# Designing a minibinder for a DsbD N-terminal domain protein

The target, a thiol:disulfide interchange protein DsbD N-terminal domain-containing protein from a Gammaproteobacteria bacterium: MLTFKIGSPKLFMNLFLLFVSAVFSSNSFLFIETSDQFVSPEEAYTITINSFDDHVLIDLKLHQNVYVYSDKLNFTISPENKNLKVETESLVIKDEFFGESEVFINNIFFNVPNLKDGILSFKLNYLGCYQGKYCYPEKNNKIDLLFKENRLISKKIL

The starting binder, 94 residues long: EEELVIVWIFVYEKDGNKEAFISFRKGKKPVKAIKAKLDKDGNLTVGKDEDGNEALTVELLSKELKKKLASSKNAAFKVEITRSALEKLLAAAA

Predicted starting complex, target first:
Amino acid sequence: MLTFKIGSPKLFMNLFLLFVSAVFSSNSFLFIETSDQFVSPEEAYTITINSFDDHVLIDLKLHQNVYVYSDKLNFTISPENKNLKVETESLVIKDEFFGESEVFINNIFFNVPNLKDGILSFKLNYLGCYQGKYCYPEKNNKIDLLFKENRLISKKIL
Amino acid sequence: EEELVIVWIFVYEKDGNKEAFISFRKGKKPVKAIKAKLDKDGNLTVGKDEDGNEALTVELLSKELKKKLASSKNAAFKVEITRSALEKLLAAAA
């Protein structure tokens, strides 16, 4: 009477394949550390708009220990693509990313004079870093401002 | 064996959604960022699914790193990767 089948070659081959797969996974990424003071890109930058009688002041507020490179900052009005003047003084730092660099901290102010009724659109591009530890992806914002009777009545920041 | 390079993996929330990026630099060149997708199990994928473009699954470190990625709402991870893995990420970003 045939009563016994010793093991399953199928099961043994499955275990053998799993063992070989583990060996081929030697190219995994190596974890070093987690930053315990991570400030997300959403926390690093805050854009606020302050309206005055004859101009608007756009304020790019930077989180503590965040700095933005002067030569990576671009602010233009559409469709003319005219650069707007930065009203904020920069300072010089030395870091491991770009060496000696001119940067902004705390706030970056942009002045928009000579308001006209209608929609004004702006493009704001910048690159910031946290305390020389890590740099954020380049940020690209679109700002739409609607004016009526030389007053800001709505704003949209993308 | 291959040269190892350092990259940063960011995990954070935007509008209630979990976002991920891989950030790297090359000498004195600007930091580049690659958008990534992170699933609930801590698996990270990079690239886009267009006509024939490959989506690259990033094989992450140990079970511990995947667990940290899956459970973190706001963190930055410093990771070493191979030079060849970096070249694939750069190609996906182009």

The site is rich in aromatic side chains. The binder's strand 6 pairs with the target's backbone from Leu30 to Ser35, beside target Phe29, Phe31 and Phe38. Binder strands 1 to 3 cover target Phe38, the helical residues Pro41 and Glu42, and the stretch from Tyr134 to Pro137.

Every structure and outcome here comes from prediction, with no binding measured. Each variant makes replacements in the current lead, initially the starting binder, and is compared with it.

## 1. What does A75G do?

Predicted affinity is essentially unchanged, and the starting binder remains the lead. Ala75, on binder strand 6, only brushes target Thr34 and Phe38, and glycine still brushes Phe38. A few contacts elsewhere lapse, but the methyl group appears to contribute little.

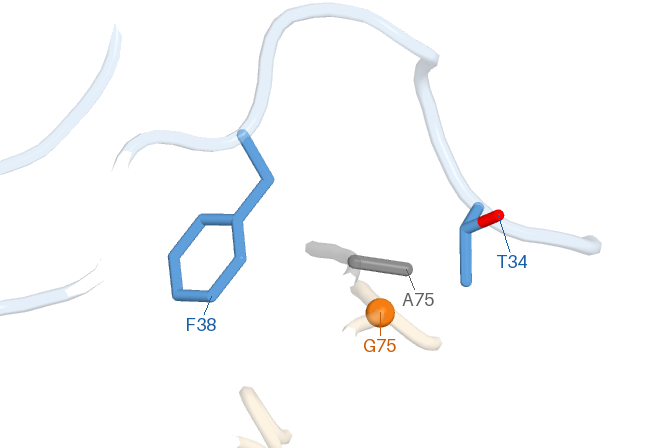
A75G beside target Thr34 and Phe38, with the old side chain gray, the new one orange and target residues blue. Each close-up shows one of several predicted models, with close polar atoms joined by dashes; some don't hold up in repeat predictions, and the text doesn't count them.

## 2. How does V58L fare?

The variant is predicted to bind about as well as the lead and is not kept. The binder's loop residue Val58 rests on target Phe29, whereas leucine finds no lasting partner. That contact seems dispensable, perhaps because binder Leu60 and Leu61 also cover the ring.

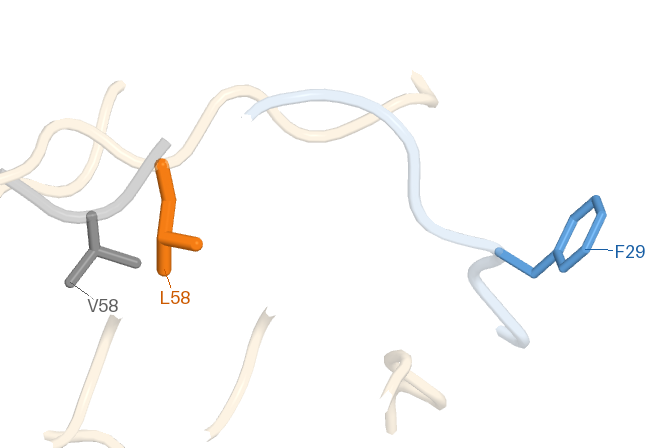
V58L with target Phe29.

## 3. What follows from F21M+A33R+L61V?

Predicted affinity is far lower, with no reliable binding mode. In the lead, binder Phe21 (strand 2) and Ala33 (strand 3) lie against target Pro137, and loop residue Leu61 against target Phe29. Losing a ring, adding a bulky charge or shortening the leucine could each disturb these nonpolar contacts.

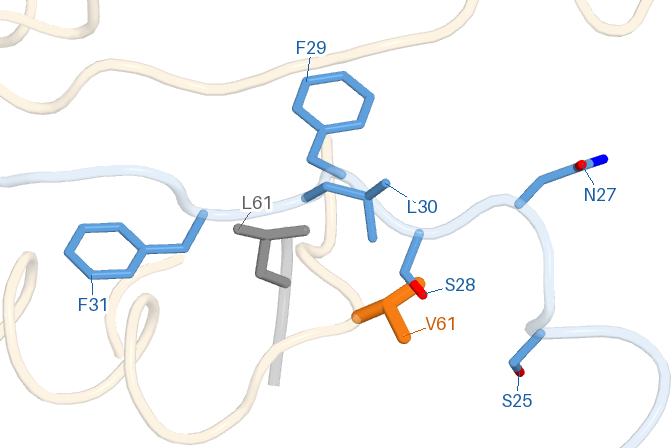
L61V, laid onto the lead's pose, with target Ser28, Phe29, Leu30 and Phe31.

## 4. What is the effect of P30R+L61A+A75L?

The combination is computed to be unfavorable, and its placement is uncertain. It removes the binder's loop residue Pro30 from target Phe98, trims binder Leu61 beside target Phe29, and adds bulk near target Phe38. Shortening Leu61 is shared with variant 3, but neither variant isolates it.

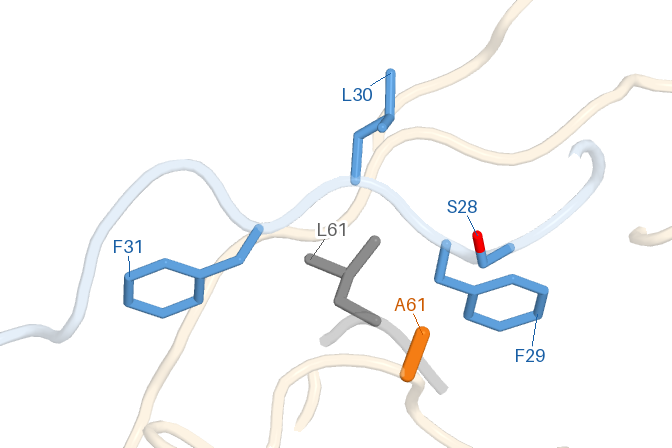
L61A, laid onto the lead's pose, with target Phe29, Leu30 and Phe31.

## 5. How does Y12A+E13R+A76N compare?

This variant is predicted to bind much more weakly and cannot be placed with confidence. The lead's Tyr12, on strand 1, spans target Phe38, Ser40, Pro41 and Glu42, a surface alanine is too small to cover. Binder Glu13 only grazes target Glu42, while binder Ala76 bonds to the backbone of target Ser35 and touches Phe38. Losing the tyrosine is a plausible cause, though unproven.

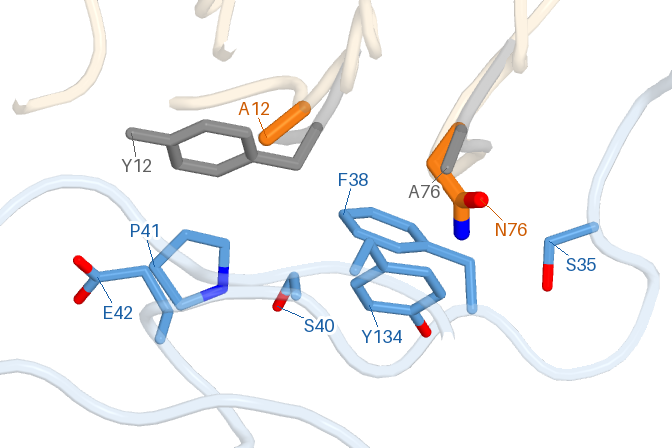
A76N and Y12A, laid onto the lead's pose, with target Ser35, Phe38, Pro41 and Glu42.

## 6. What happens with Y12V+F21Q+F77M?

These replacements are predicted to destabilize the complex severely, leaving no trustworthy pose. The binder gives up Tyr12 over target Phe38 and Pro41, Phe21 over target Pro137, and Phe77 over target Phe31 and Thr34. Flat rings suit aromatic and proline surfaces, so their combined loss probably matters.

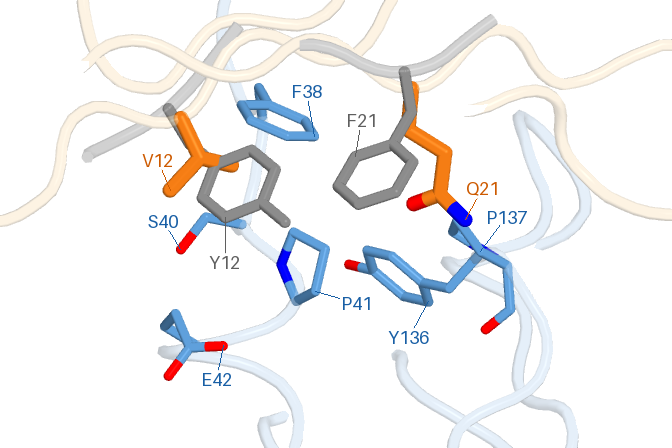
Y12V and F21Q, laid onto the lead's pose, with target Phe38, Pro41, Tyr136 and Pro137.

## 7. What does L60F change?

Predicted affinity is higher, and this variant becomes the current lead. Both side chains at this binder loop position meet target Phe29, but phenylalanine may offer it a broader face. Binder Trp8, Ala33 and Glu64 gain contact with target Thr34, Tyr136 and Phe31, respectively, although hydrogen bonds to the backbone of target Ser35 and Glu96 are lost.

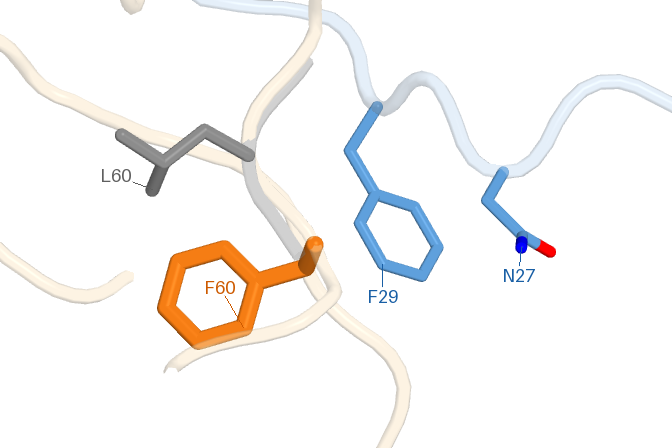
L60F, with the old binder laid onto the new pose, beside target Asn27 and Phe29.

## 8. How does the complex respond to V79Y?

The variant is predicted to bind worse, so Val79 stays. On binder strand 6, valine sits against target Phe31, and tyrosine reaches Leu30 as well. However, the binder shifts, and its Tyr12 and Phe21 both leave target Phe38. The larger ring seems to gain local contact at the expense of the wider fit.

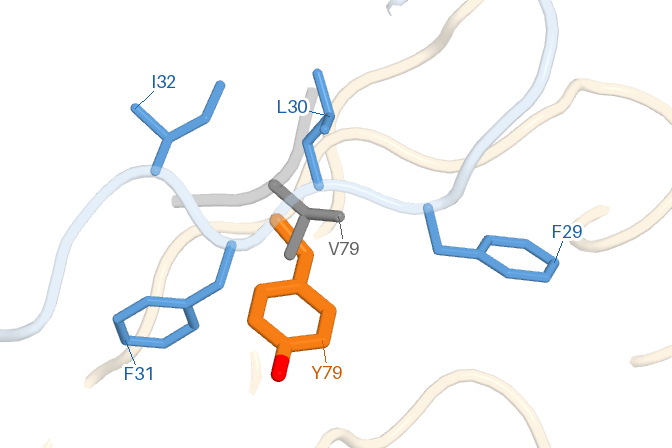
V79Y with target Phe29, Leu30, Phe31 and Ile32.

## 9. Where does P30A+A75I+K78Y lead?

Predicted affinity is much lower, and no dependable pose emerges. Binder Pro30 and Ala75 make only glancing contacts in the lead, while binder Lys78 pairs with target Ile32 through its backbone. Larger side chains may crowd strand 6, but the contacts do not identify a cause.

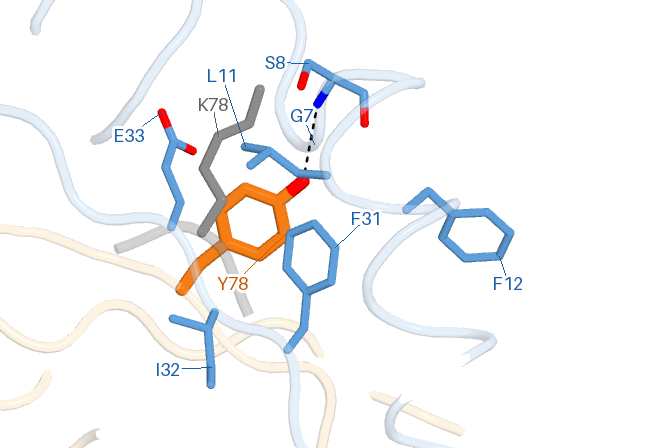
K78Y with target Phe31, Ile32 and Glu33.

## 10. What comes of F10L?

F10L is predicted to stabilize the complex and is carried forward. On binder strand 1, leucine touches target Phe38 and Tyr134 just as phenylalanine does. The pose shifts: binder Trp8 reaches target Lys133 and binder Ala76 reaches target Tyr134, while binder Phe21 leaves target Phe38 and Pro41. A smaller, flexible side chain may fit more easily between the target's rings.

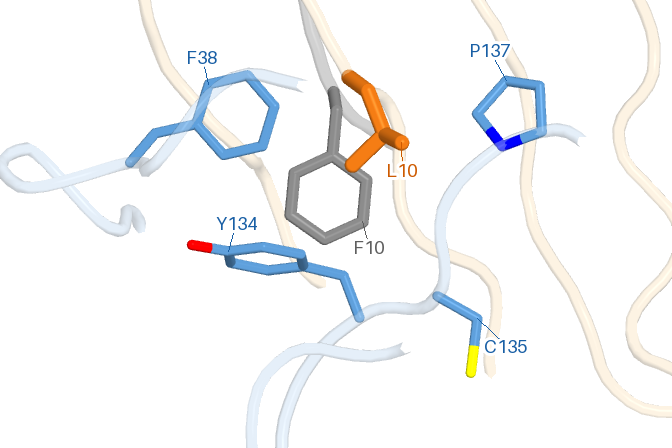
F10L with target Phe38, Tyr134, Cys135 and Pro137.

## 11. How does K35D+I81T+A85K perform?

It is predicted to bind more tightly, and all three replacements enter the lead. None of the old side chains has a persistent target contact. Now binder Asp35 (strand 3) touches target Pro137, and binder Lys85 (helix 2) touches target Phe29, possibly through its hydrocarbon stem. Binder Thr81 has no steady partner.

The pose shifts again, returning binder Phe21 to target Phe38 and Pro41. No single replacement can be credited.

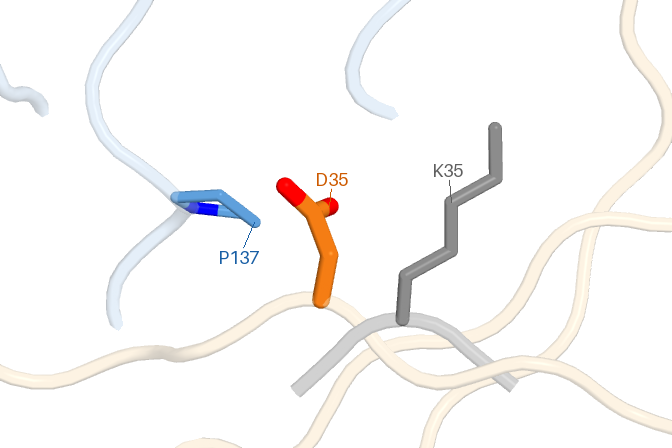
K35D with target Pro137.

## 12. What does T45I+A75G+E80L do?

Predicted affinity is lower, and the lead stands. Binder position 45 stays clear of the target, and position 75 remains marginal. On strand 6, binder Leu80 keeps glutamate's backbone bond to target Leu30 and packs against target Phe24 and Ile32. Yet binder Lys68 loses its salt bridge to target Glu33, and binder Pro30 its hydrogen bond to target Lys72, which may outweigh the new packing.

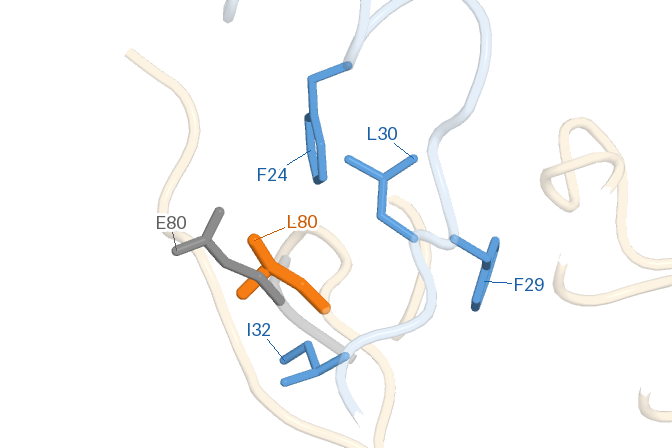
E80L with target Phe24, Phe29, Leu30 and Ile32.

## 13. What is the effect of E80V?

The replacement is computed to be strongly unfavorable. Binder Glu80 both bonds to and packs against target Leu30, whereas valine merely skims target Phe29 and Leu30. Farther away, binder Arg25 loses its hydrogen bonds to target Gly132 and Lys133, and binder Pro30 its bond to target Lys72. The disturbance appears to spread well beyond the strand.

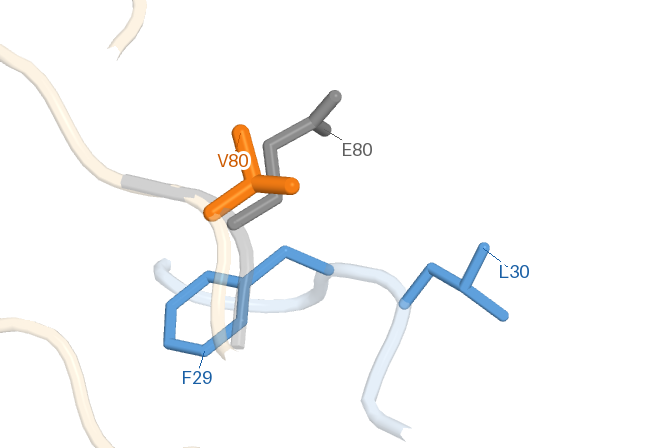
E80V with target Phe29 and Leu30.

## 14. What happens with E80L alone?

This variant is predicted to bind far worse. Binder Leu80 rests on target Phe29 without the backbone bond to Leu30, and a new salt bridge from binder Lys78 to target Glu33 does not compensate.

All three variants at position 80 lose the link from binder Pro30 to target Lys72, suggesting that glutamate helps seat the whole binder. Why the drop is milder in variant 12 is unclear, though the Leu30 bond survives there.

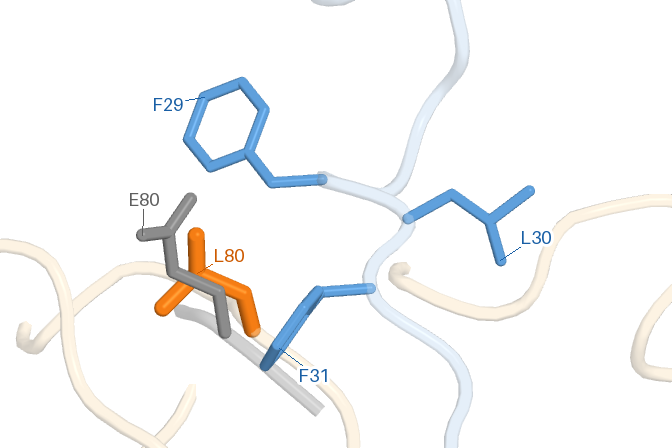
E80L with target Phe29, Leu30 and Phe31.

## 15. How does F21K+D35Q+V79Y fare?

Predicted affinity is far lower, and the binder's position is unresolved. The lead's Phe21 covers target Phe38, Pro41, Tyr136 and Pro137, a largely nonpolar patch that should suit lysine poorly. Binder Asp35 beside target Pro137 changes too, and V79Y is already computed to be unfavorable alone, so the loss may be shared.

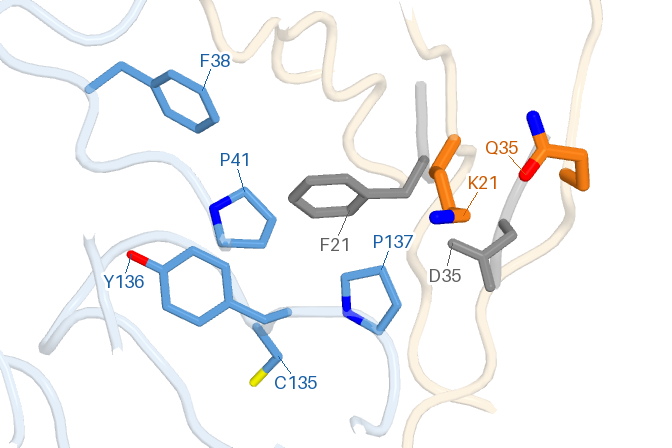
F21K and D35Q, laid onto the lead's pose, with target Phe38, Pro41, Tyr136 and Pro137.

## 16. What follows from Y12I+K14R+L65K?

The set is predicted to destabilize the complex greatly. Binder Ile12 keeps target Phe38 and Pro41 but misses Ser40 and Glu42. Binder Arg14 forms a salt bridge with target Glu42, though, like lysine, it sits near the positive target Lys139. On helix 1, binder Lys65 gives up leucine's contact with target Phe31. The pose shifts, pulling binder Phe21 off much of its patch, and the new charge pairing apparently cannot replace the lost packing.

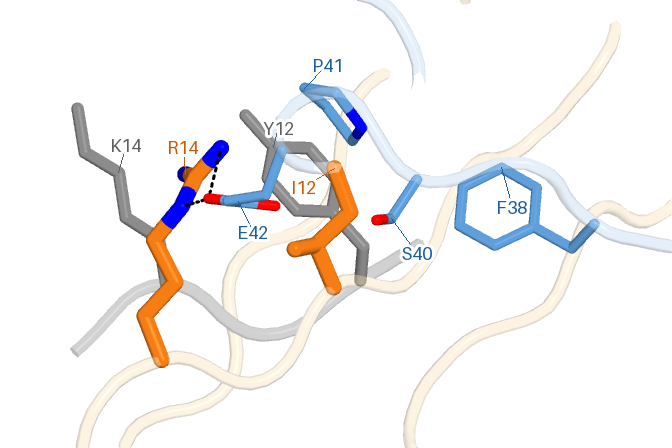
Y12I and K14R with target Phe38, Ser40, Pro41 and Glu42.

## 17. What does S62P change?

It is predicted to bind more weakly and is set aside. In this binder loop, serine hardly reaches target Phe31, while proline contacts both Phe29 and Phe31. However, binder Arg25 loses contacts with target Glu96 and Lys133, and binder Pro30 its bond to target Lys72. Proline's rigid backbone may alter how the binder sits.

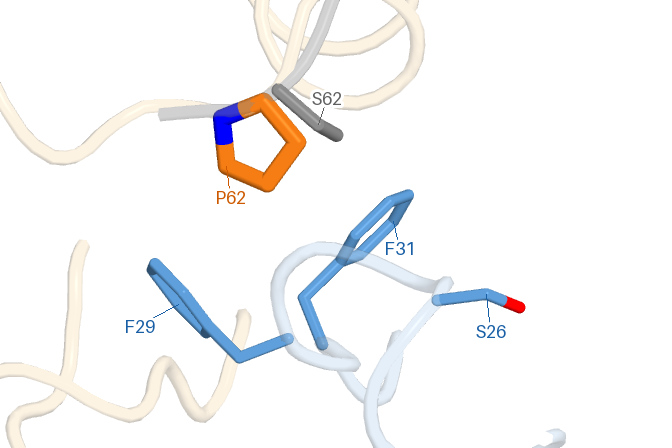
S62P with target Ser26, Phe29 and Phe31.

## What does this target want from a binder?

The best design is variant 11, which carries F10L+K35D+L60F+I81T+A85K. It is predicted to bind far better than the starting binder, with a confidently modelled interface.

Its sequence: EEELVIVWILVYEKDGNKEAFISFRKGKKPVKAIDAKLDKDGNLTVGKDEDGNEALTVEFLSKELKKKLASSKNAAFKVETTRSKLEKLLAAAA

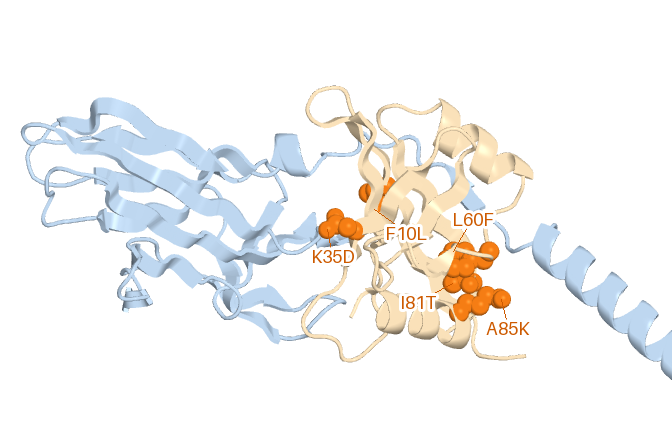
The final complex, with the target pale blue, the binder pale orange and side chains that differ from the start as orange spheres.

The predictions favor nonpolar cover for the target's rings. Binder Phe60 suits target Phe29, while binder Leu65, Phe77 and the compact Val79 meet target Phe31. Against target Phe38 and Tyr134, binder position 10 does better with leucine than phenylalanine, with binder Trp8 alongside. Aromatic residues look preferable at binder positions 12 and 21, over target Phe38, Pro41 and Pro137, although neither is ever replaced alone.

Polar contacts appear to hold this packing in register. Binder Ala76, Lys78 and Glu80 pair with the backbone of target Thr34, Ile32 and Leu30. Binder Ser23 and Arg25 bond to the target backbone between Gly132 and Cys135, and binder Arg25 and Lys68 form salt bridges with target Glu96 and Glu33. Binder Asp35, Thr81 and Lys85 are supported only as a group.

The predictions argue against valine or leucine at binder position 80, tyrosine at 79 and proline at 62, and against combinations that remove the ring at 12 or 21 or shorten Leu61. They give little reason to value a new local contact if the binder loses its hold elsewhere.